# Exploring mutations in a minibinder against xylose isomerase

The target is a bacterial xylose isomerase.

Target sequence: MKNKITIFTKPWVLPAEKLAELTADLGADGVELAVRKGYAVNPDNISTELPRAAEIFRRAGLVIGSIAGDTDEKIIAACGESGIPIIRICVGINMSEGYLASEKKIRSGFDKLLPALEKHHVAIGVQNHYGFMIGSAVGLLHLIEQYNSRQICAVLDPAHCAIAGEPETMALDIIWNQLGMVNFKSASRMRINGPDEEEAKWKVLWTTAQHSGYSWRSMLGALARRSYPGVFCLPAEYSHPEGNGQLMGDAVIPLLKKDITYLKKLMKENPAPEKKQNTEWQSTGDK

Starting binder sequence: SRELREKIRIQLEAIRDTLPHQHGDIVEDLRSLIDRVEEARKKAEAAGDMPLARYLRSIQRELEKAQKEYELDLGIARARMQRLIERLKQ

Modelled complex:
């Protein structure tokens, strides 16, 4: 497979030049750029700094495959100008109103954005996430199946699918027609209190691929058989080995490099299929 | 200590300022902050610094309330975070 590998930049608050150097040193092809207050590119400066960051990455032979940010028209326009195709979001479920009411509000927000998304050739990518969010591929489909995937697409996260009990190859099948991007990270969910305690307490551990709650090998094989054309994004999330929280900064680098090396090995073992092997869904699923 | 309070405040301000459509980041960052405050509380207890331990326990309880409120309404949770930020400045 020849898909580009991107990394989510949340662990590093660095200028674009240093992020490009780090990205290349890790052996990745680009980034999902964190766009939030306190980062080099943020909502206040995005109109000038996102195009500048995109030029820096382009000159380094790297891509900005997506951003993690907000979805107002200023941000959409900046992505369009910068050649960035996807804004990745996670959406919240407000249980004071309920799940179905929350979905309706989320779709109402999407409906207002469709003209800007079309104008600028940008998609909103909705990621599944455990908790009071859209937790599964089935949940993503139910939320977004009515939309054109060029405007509202799925970011499939198989680690969160595993937490939800969705097998990775089934999740891929469910969301295939809406799929815009795939994450590669690893998690397991474990009960941390004794079996005699009435209320279970749970902890999610973010790990390298060898401790994953799903098979990266199985997932990559399924993506190869479908000729998945998008990026592989590594969110770079790893639990602190001796404490609570997640690693940030330099501590992420050895673990992320291990996972990039493993993903590249799997890509080498799974060459892209010939065109004829993909004909069964070309007329209906390739949008 | 004052340094610990400043670290907690800075992390909490970053969570408050996270954009609404980054719900996954808000959840993970808030859980991480709660975990760090709990570890700091346990260290203060082990060292016999009970005034600090009680202070950190109070902070931990407020963060846990914000986490539960986040499940119901982002605005309620953010209001609690803002009050806690002001408390941490003092």
């Amino acid at each position: 497979m020849k898909n580009k590998i991107t990394i989510f930049t949340k662990p590093w608050v660095l200028p674009a030049e240093k992020l490009a150097e780090l990205t290349a040193d890790l052996g990745a092809d680009g980034v999902e750029l964190a766009v939030r207050k306190g980062y080099a590119v943020n909502p206040d400066n995005i109109s000038t700094e996102l195009p500048r960051a995109a030029e820096i990455f382009r000159r380094a032979g790297l891509v900005i495959g997506s951003i993690a940010g907000d979805t107002d028209e200023k941000i959409i326009a900046a992505c369009g100008e910068s050649g960035i195709p996807i804004i990745r979001i996670c959406v919240g479920i407000n249980m004071s109103e309920g799940y179905l009411a929350s979905e309706k509000k989320i779709r109402s927000g999407f409906d207002k954005l469709l003209p800007a998304l079309e104008k600028h050739h940008v998609a909103i990518g909705v990621q599944n996430h455990y908790g009071f969010m859209i937790g599964s591929a089935v949940g993503l489909l139910h939320l977004i199946e009515q939309y054109n995937s060029r405007q509202i697409c799925a970011v499939l996260d198989p680690a969160h699918c595993a937490i939800a009990g969705e097998p990775e190859t089934m999740a891929l099948d469910i969301i295939w027609n809406q799929l815009g991007m795939v994450n590669f990270k690893s998690a397991s969910r474990m009960r941390i209190n004794g079996p005699d305690e009435e209320e279970a307490k749970w902890k999610v551990l973010w790990t390298t691929a060898q401790h994953s709650g799903y098979s990266w090998r199985s997932m990559l094989g399924a993506l190869a058989r479908r000729s998945y054309p998008g990026v592989f994004c590594l969110p770079a999330e790893y639990s602190h080995p001796e404490g609570n929280g997640q690693l940030m900064g330099d501590a992420v680098i050895p673990l992320l490099k291990k996972d990039i090396t493993y993903l590249k090995k799997l890509m080498k073992e799974n060459p892209a299929p010939e065109k004829k092997q993909n004909t069964e869904w070309q007329s209906t699923g390739d949008k | 200590s004052r340094e610990l309070r400043e670290k907690i405040r800075i992390q909490l301000e970053a969570i408050r300022d996270t954009l609404p459509h980054q719900h996954g980041d808000i959840v993970e960052d808030l859980r991480s902050l709660i975990d760090r405050v709990e570890e700091a509380r346990k260290k203060a207890e082990a060292a016999g610094d009970m005034p600090l331990a009680r202070y950190l326990r109070s902070i931990q309880r407020e963060l846990e309330k914000a986490q539960k409120e986040y499940e119901l309404d982002l605005g309620i949770a953010r209001a609690r975070m803002q009050r806690l930020i002001e408390r941490l400045k003092q």

All structures and binding outcomes described here come from computation, and none has been measured.

## 1. Candidate H23F+R36Q

H23F+R36Q gives a large predicted gain over the starting design and becomes the running best. Binder His23, in helix 2, lies against target Cys90, Val91, Gly92 and Met133. Phenylalanine stays against the last two and forms a backbone hydrogen bond with Cys90. Further along the helix, Gln36 rests on target Asn244, which arginine only grazed, and binder Ser32 gains a hydrogen bond to the backbone of target Gln246. This candidate cannot show which mutation matters more.

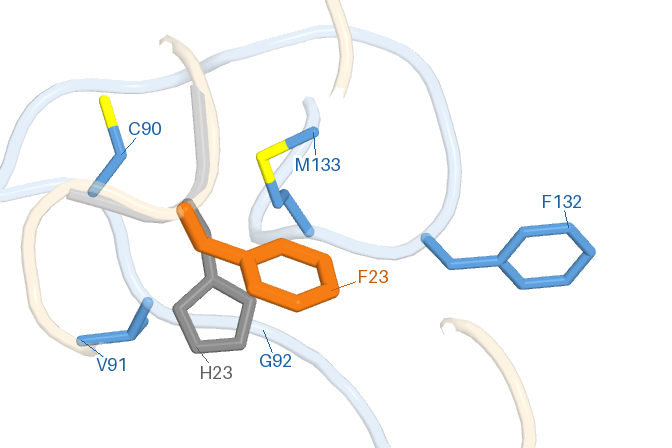
H23F, with the old side chain in gray, the new one in orange, and target Cys90, Val91, Gly92, Phe132 and Met133 in blue. Throughout, dashed lines are the polar contacts of just the one model drawn; the discussion ignores those that don't recur across predictions.

## 2. Candidate L19N+Q22N

L19N+Q22N is predicted to bind far worse and is set aside. In the binder's loop before helix 2, Gln22 hydrogen-bonds to the backbones of target Gly69 and Arg88, while the shorter asparagine reaches only Gly69. Binder Asn19 keeps leucine's contact with target Asp70 but loses Gly69. The loop probably fits less closely, and either mutation could be responsible.

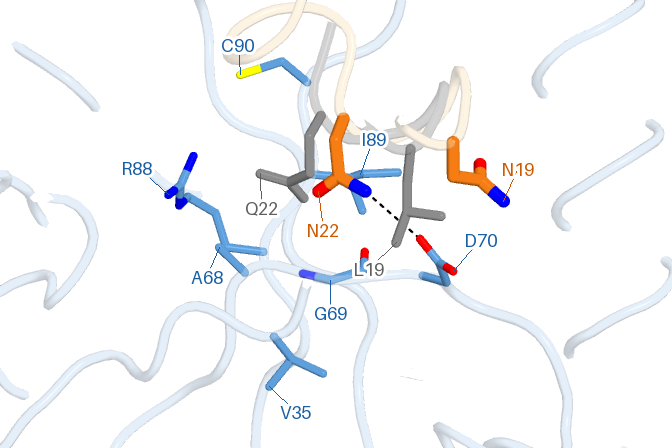
L19N+Q22N near target Ala68, Gly69, Asp70 and Arg88.

## 3. Candidate E28N+S32H

E28N+S32H brings a large predicted loss, so the running best stands. Binder Glu28 ordinarily lies against target His129 and Trp206 and hydrogen-bonds to Tyr130, while binder Ser32 sits by target Gly245 and Gln246. The candidate cannot be placed reliably on the target, leaving its contacts unknown. Shortening one side chain and enlarging the other may spoil the fit of helix 2.

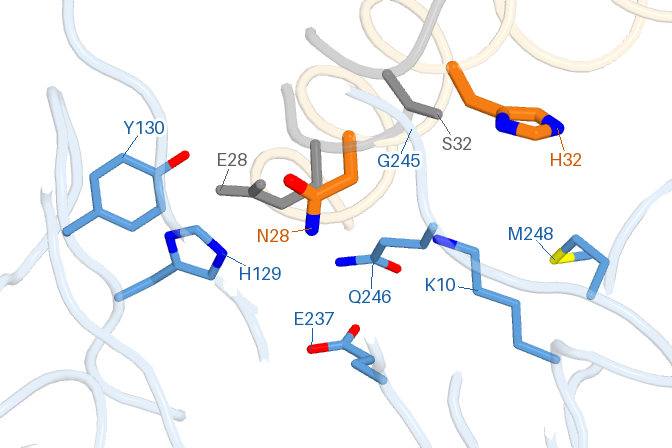
E28N+S32H with target His129, Tyr130, Gly245 and Gln246.

## 4. Candidate G24D

The predicted effect of G24D is negative, and it is not kept. Binder Gly24 only brushes the target, whereas aspartate presses against target Cys90 and His129 and forms a salt bridge with Arg88. However, binder Gln22 exchanges its hydrogen bonds to the backbones of target Gly69 and Arg88 for one to Ala68. The new salt bridge apparently does not make up for disturbing a neighbor.

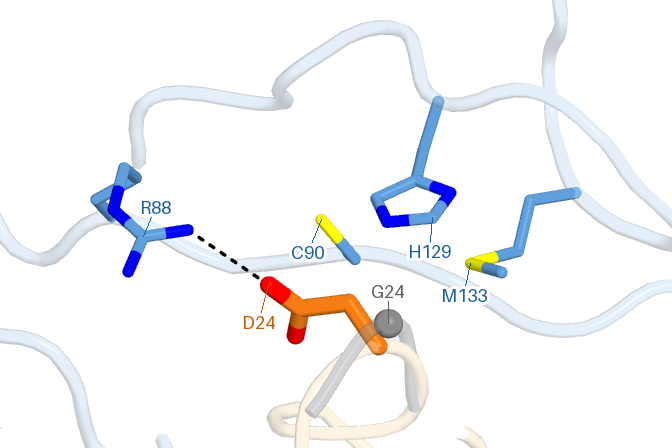
G24D among target Arg88, Cys90, His129 and Met133.

## 5. Candidate A14M+Q90E

A14M+Q90E is predicted to be neutral, leaving the running best unchanged. Binder Ala14, in helix 1, has no lasting contact with the target, and methionine only just reaches target Tyr39. The binder's last residue has none as either glutamine or glutamate. Both positions seem too peripheral for these changes to matter.

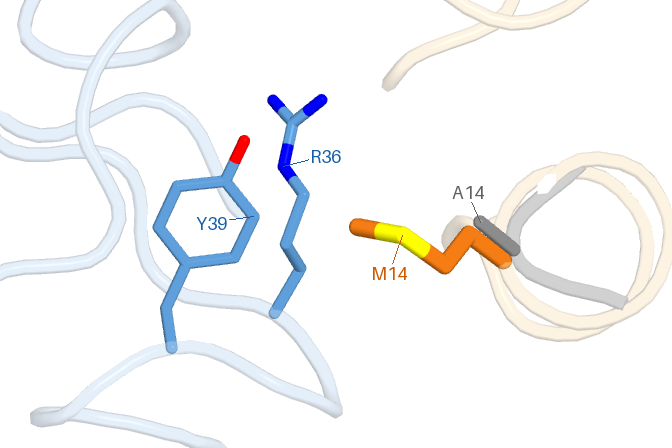
A14M near target Arg36 and Tyr39.

## 6. Candidate E39F

E39F is predicted to be beneficial and joins the running best. Binder Glu39, in helix 2, touches target Asn244, and phenylalanine extends that contact to Glu242. The ring offers a broad surface to this target loop, and removing a negative charge near the acidic Glu242 might also help.

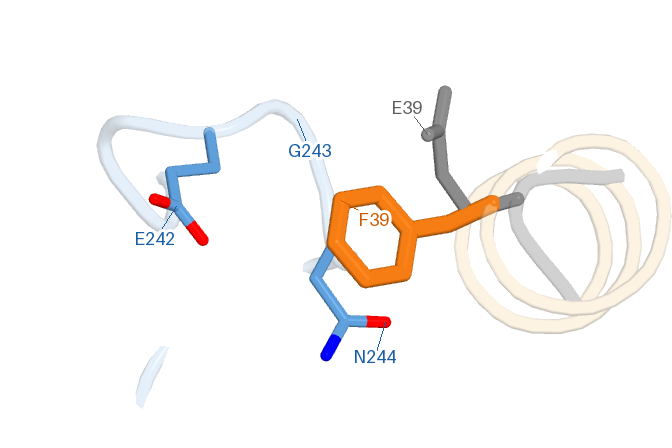
E39F beside target Glu242, Gly243 and Asn244.

## 7. Candidate Q22G+E28Y

Q22G+E28Y is predicted to be strongly deleterious and is dropped. Binder Gly22 makes a backbone hydrogen bond with target Cys90 but has no side chain to replace glutamine's bonds to Gly69 and Arg88. Binder Tyr28 gives up glutamate's hydrogen bonds to target Tyr130 and Trp206, bonding instead to the backbone of Tyr238. The binder as a whole shifts, suggesting that one or both original residues help set its position.

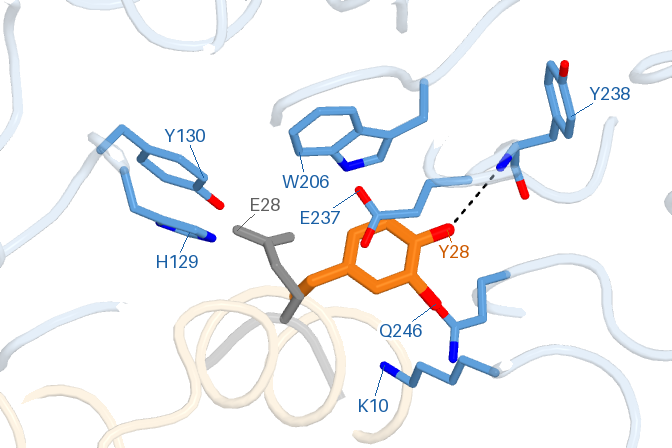
E28Y with target Tyr130, Trp206, Glu237, Tyr238 and Gln246.

## 8. Candidate D17Y+E28T

A large predicted loss follows from D17Y+E28T, and neither mutation is retained. No dependable bound arrangement emerges, so any explanation rests on the old contacts. Tyrosine cannot reproduce the salt bridge between binder Asp17 and target Lys37. Threonine is probably too short to reach target Tyr130 and Trp206 as binder Glu28 does.

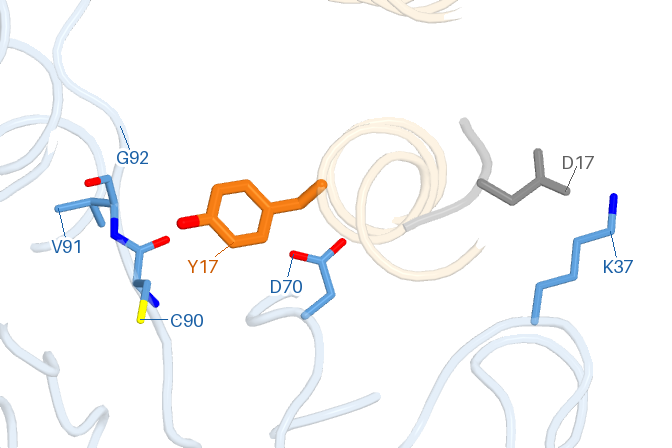
D17Y, with the candidate laid onto the earlier design's pose, shown with target Lys37, Asp70 and Cys90.

## 9. Candidate T18Q+G24S

T18Q+G24S is predicted to be harmless but offers no gain, so the running best stays. Binder Gln18 leans on target Arg36, where threonine had no persistent contact, and binder Ser24 meets target Cys90 and His129 more fully than glycine. Unlike aspartate, serine leaves the hydrogen bonds of binder Gln22 intact, which suggests that position 24 tolerates a small, uncharged side chain.

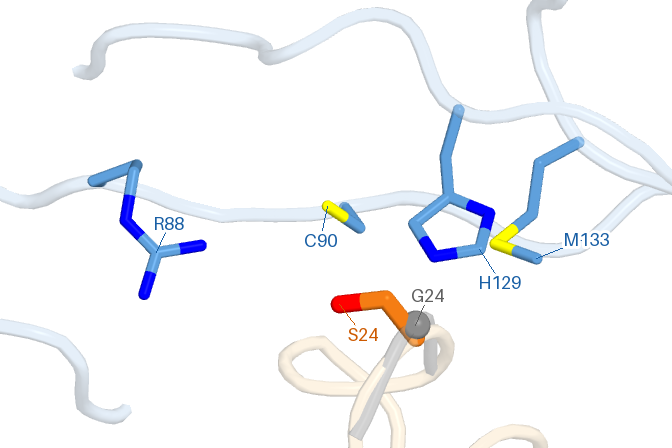
G24S among target Arg88, Cys90, His129 and Met133.

## 10. Candidate R31E

With R31E, predicted binding is essentially unchanged, and the mutation is not adopted. Binder residue 31 hydrogen-bonds to target Tyr130 in both forms, consistent with a hydroxyl group that can either donate or accept. Elsewhere, new salt bridges join binder Glu28 to target Lys185 and binder Lys68 to target Glu199. Against that, Glu28 loses its hydrogen bond to target Trp206, and binder Asp25 approaches the similarly charged target Glu237. These changes may cancel out.

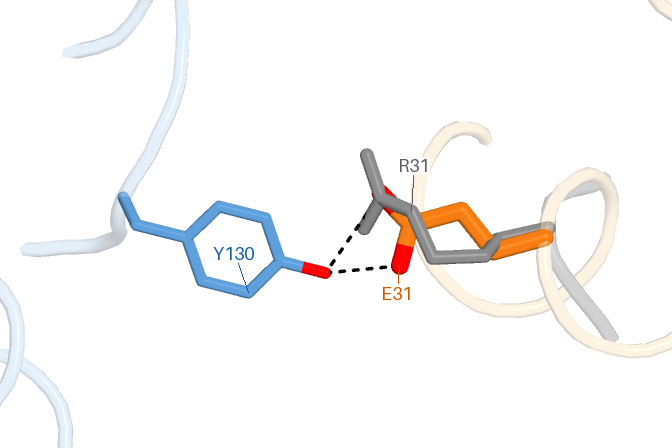
R31E beside target Tyr130.

## 11. Candidate F39Q

F39Q is predicted to be harmful, so binder Phe39 remains. Glutamine touches target Gly243 and Asn244 but loses Glu242, and binder Ser32 no longer sits as closely against target Gln246. Because glutamine is also uncharged, phenylalanine's advantage probably involves the ring itself, beyond the removal of the original negative charge.

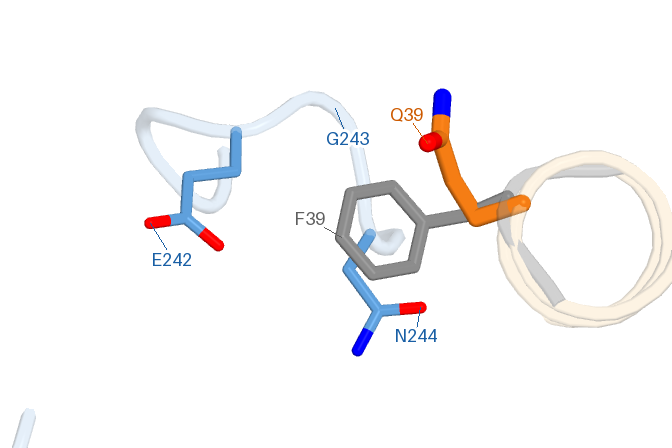
F39Q beside target Glu242, Gly243 and Asn244.

## 12. Candidate L19S+Y70L

L19S+Y70L is predicted to bind better and becomes the running best. Binder Leu19 lies against target Gly69 and Asp70, whereas serine hydrogen-bonds to Asp70, a natural pairing of hydroxyl and carboxylate. Binder Phe23 gains contact with target Val91, although binder His21 loses a hydrogen bond to target Thr71. Binder position 70 makes no consistent target contact in either form. Serine offers the more visible explanation, but an indirect contribution from Y70L cannot be excluded.

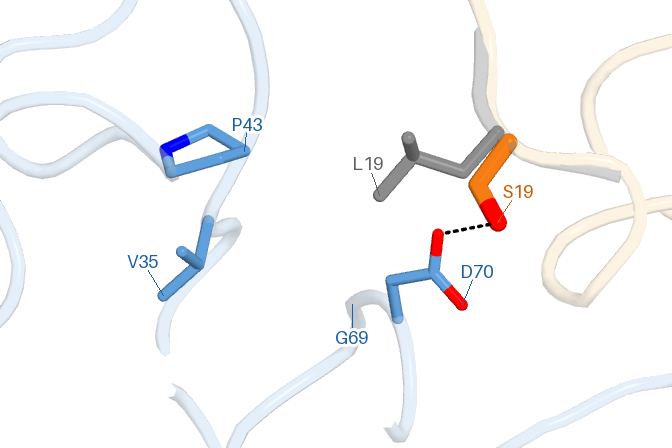
L19S near target Val35, Pro43, Gly69 and Asp70.

## 13. Candidate Q22Y+D35E

Q22Y+D35E has a negative predicted effect and is left behind. Binder Tyr22 hydrogen-bonds to the backbones of target Val35 and Asp70 in place of Gly69 and Arg88. Binder Glu35 settles against target Gly245, which aspartate only skimmed. Although other hydrogen bonds appear, packing is lost between binder Asp17 and target Lys37 and between binder Ser19 and target Asp70. The bulky ring may unsettle the binder's loop, but its effect is not isolated.

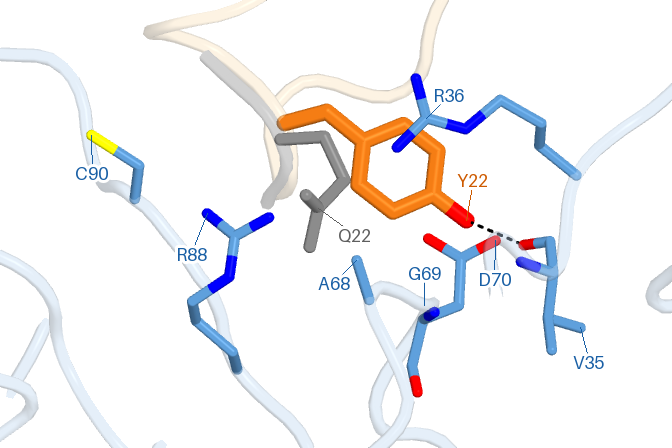
Q22Y with target Val35, Arg36, Gly69, Asp70 and Arg88.

## 14. Candidate F23H

F23H, which restores the starting residue, is predicted to be neutral, and the running best keeps phenylalanine. Both residues form the backbone hydrogen bond with target Cys90 and lie against Val91, Gly92 and Met133, so either ring seems adequate. This hints that R36Q mattered more in the first candidate, although the binder has changed since then.

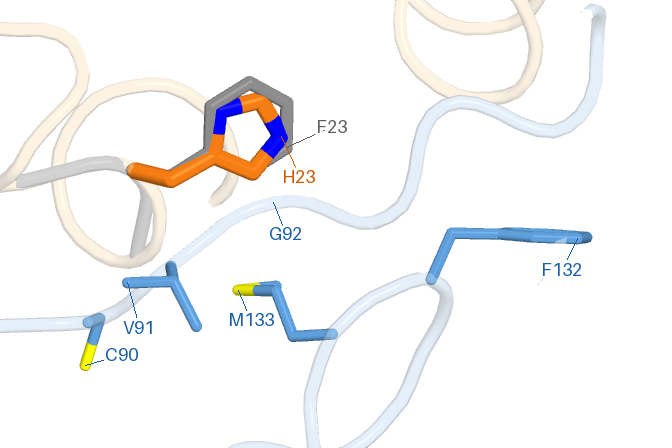
F23H beside target Cys90, Val91, Gly92, Phe132 and Met133.

## The final design and what the target favors

The best design overall carries L19S+H23F+R36Q+E39F+Y70L. It is predicted to bind far better than the start, and its interface is modelled with confidence.

Final binder sequence: SRELREKIRIQLEAIRDTSPHQFGDIVEDLRSLIDQVEFARKKAEAAGDMPLARYLRSIQRELEKAQKELELDLGIARARMQRLIERLKQ

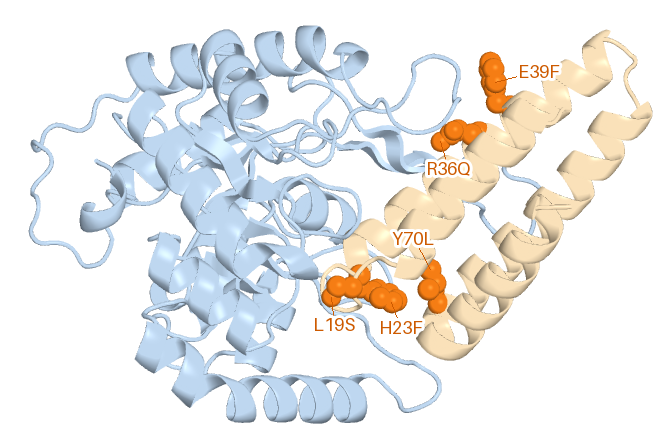
The whole final complex, with the target in pale blue, the binder in pale orange and the side chains that differ from the start as orange spheres.

The modelled interface rests mainly on the binder's helix 2 and the loop before it. The predictions favor keeping Gln22, which reaches the target backbone at Gly69 and Arg88, and Glu28, which hydrogen-bonds to target Tyr130 and Trp206. Every candidate replacing either shows a predicted loss, though each carries a second mutation. Acidic binder residues Asp17, Asp25 and Asp29 complement the target's basic Lys10, Arg36 and Lys37, while binder His21, Glu71 and Leu72 add backbone hydrogen bonds.

Around this core, the predictions favor phenylalanine at binder position 39 and accept either phenylalanine or histidine at 23. Small hydroxyl-bearing serines at 19 and 32 and a neutral glutamine at 36 also appear suitable, on the evidence of paired mutations. Positions 14, 18, 31 and 90 tolerate the substitutions tried. The predictions argue against aspartate at 24, where glycine or serine fits, against glutamate or glutamine at 39, and against shortening or enlarging the side chains at 22 and 28.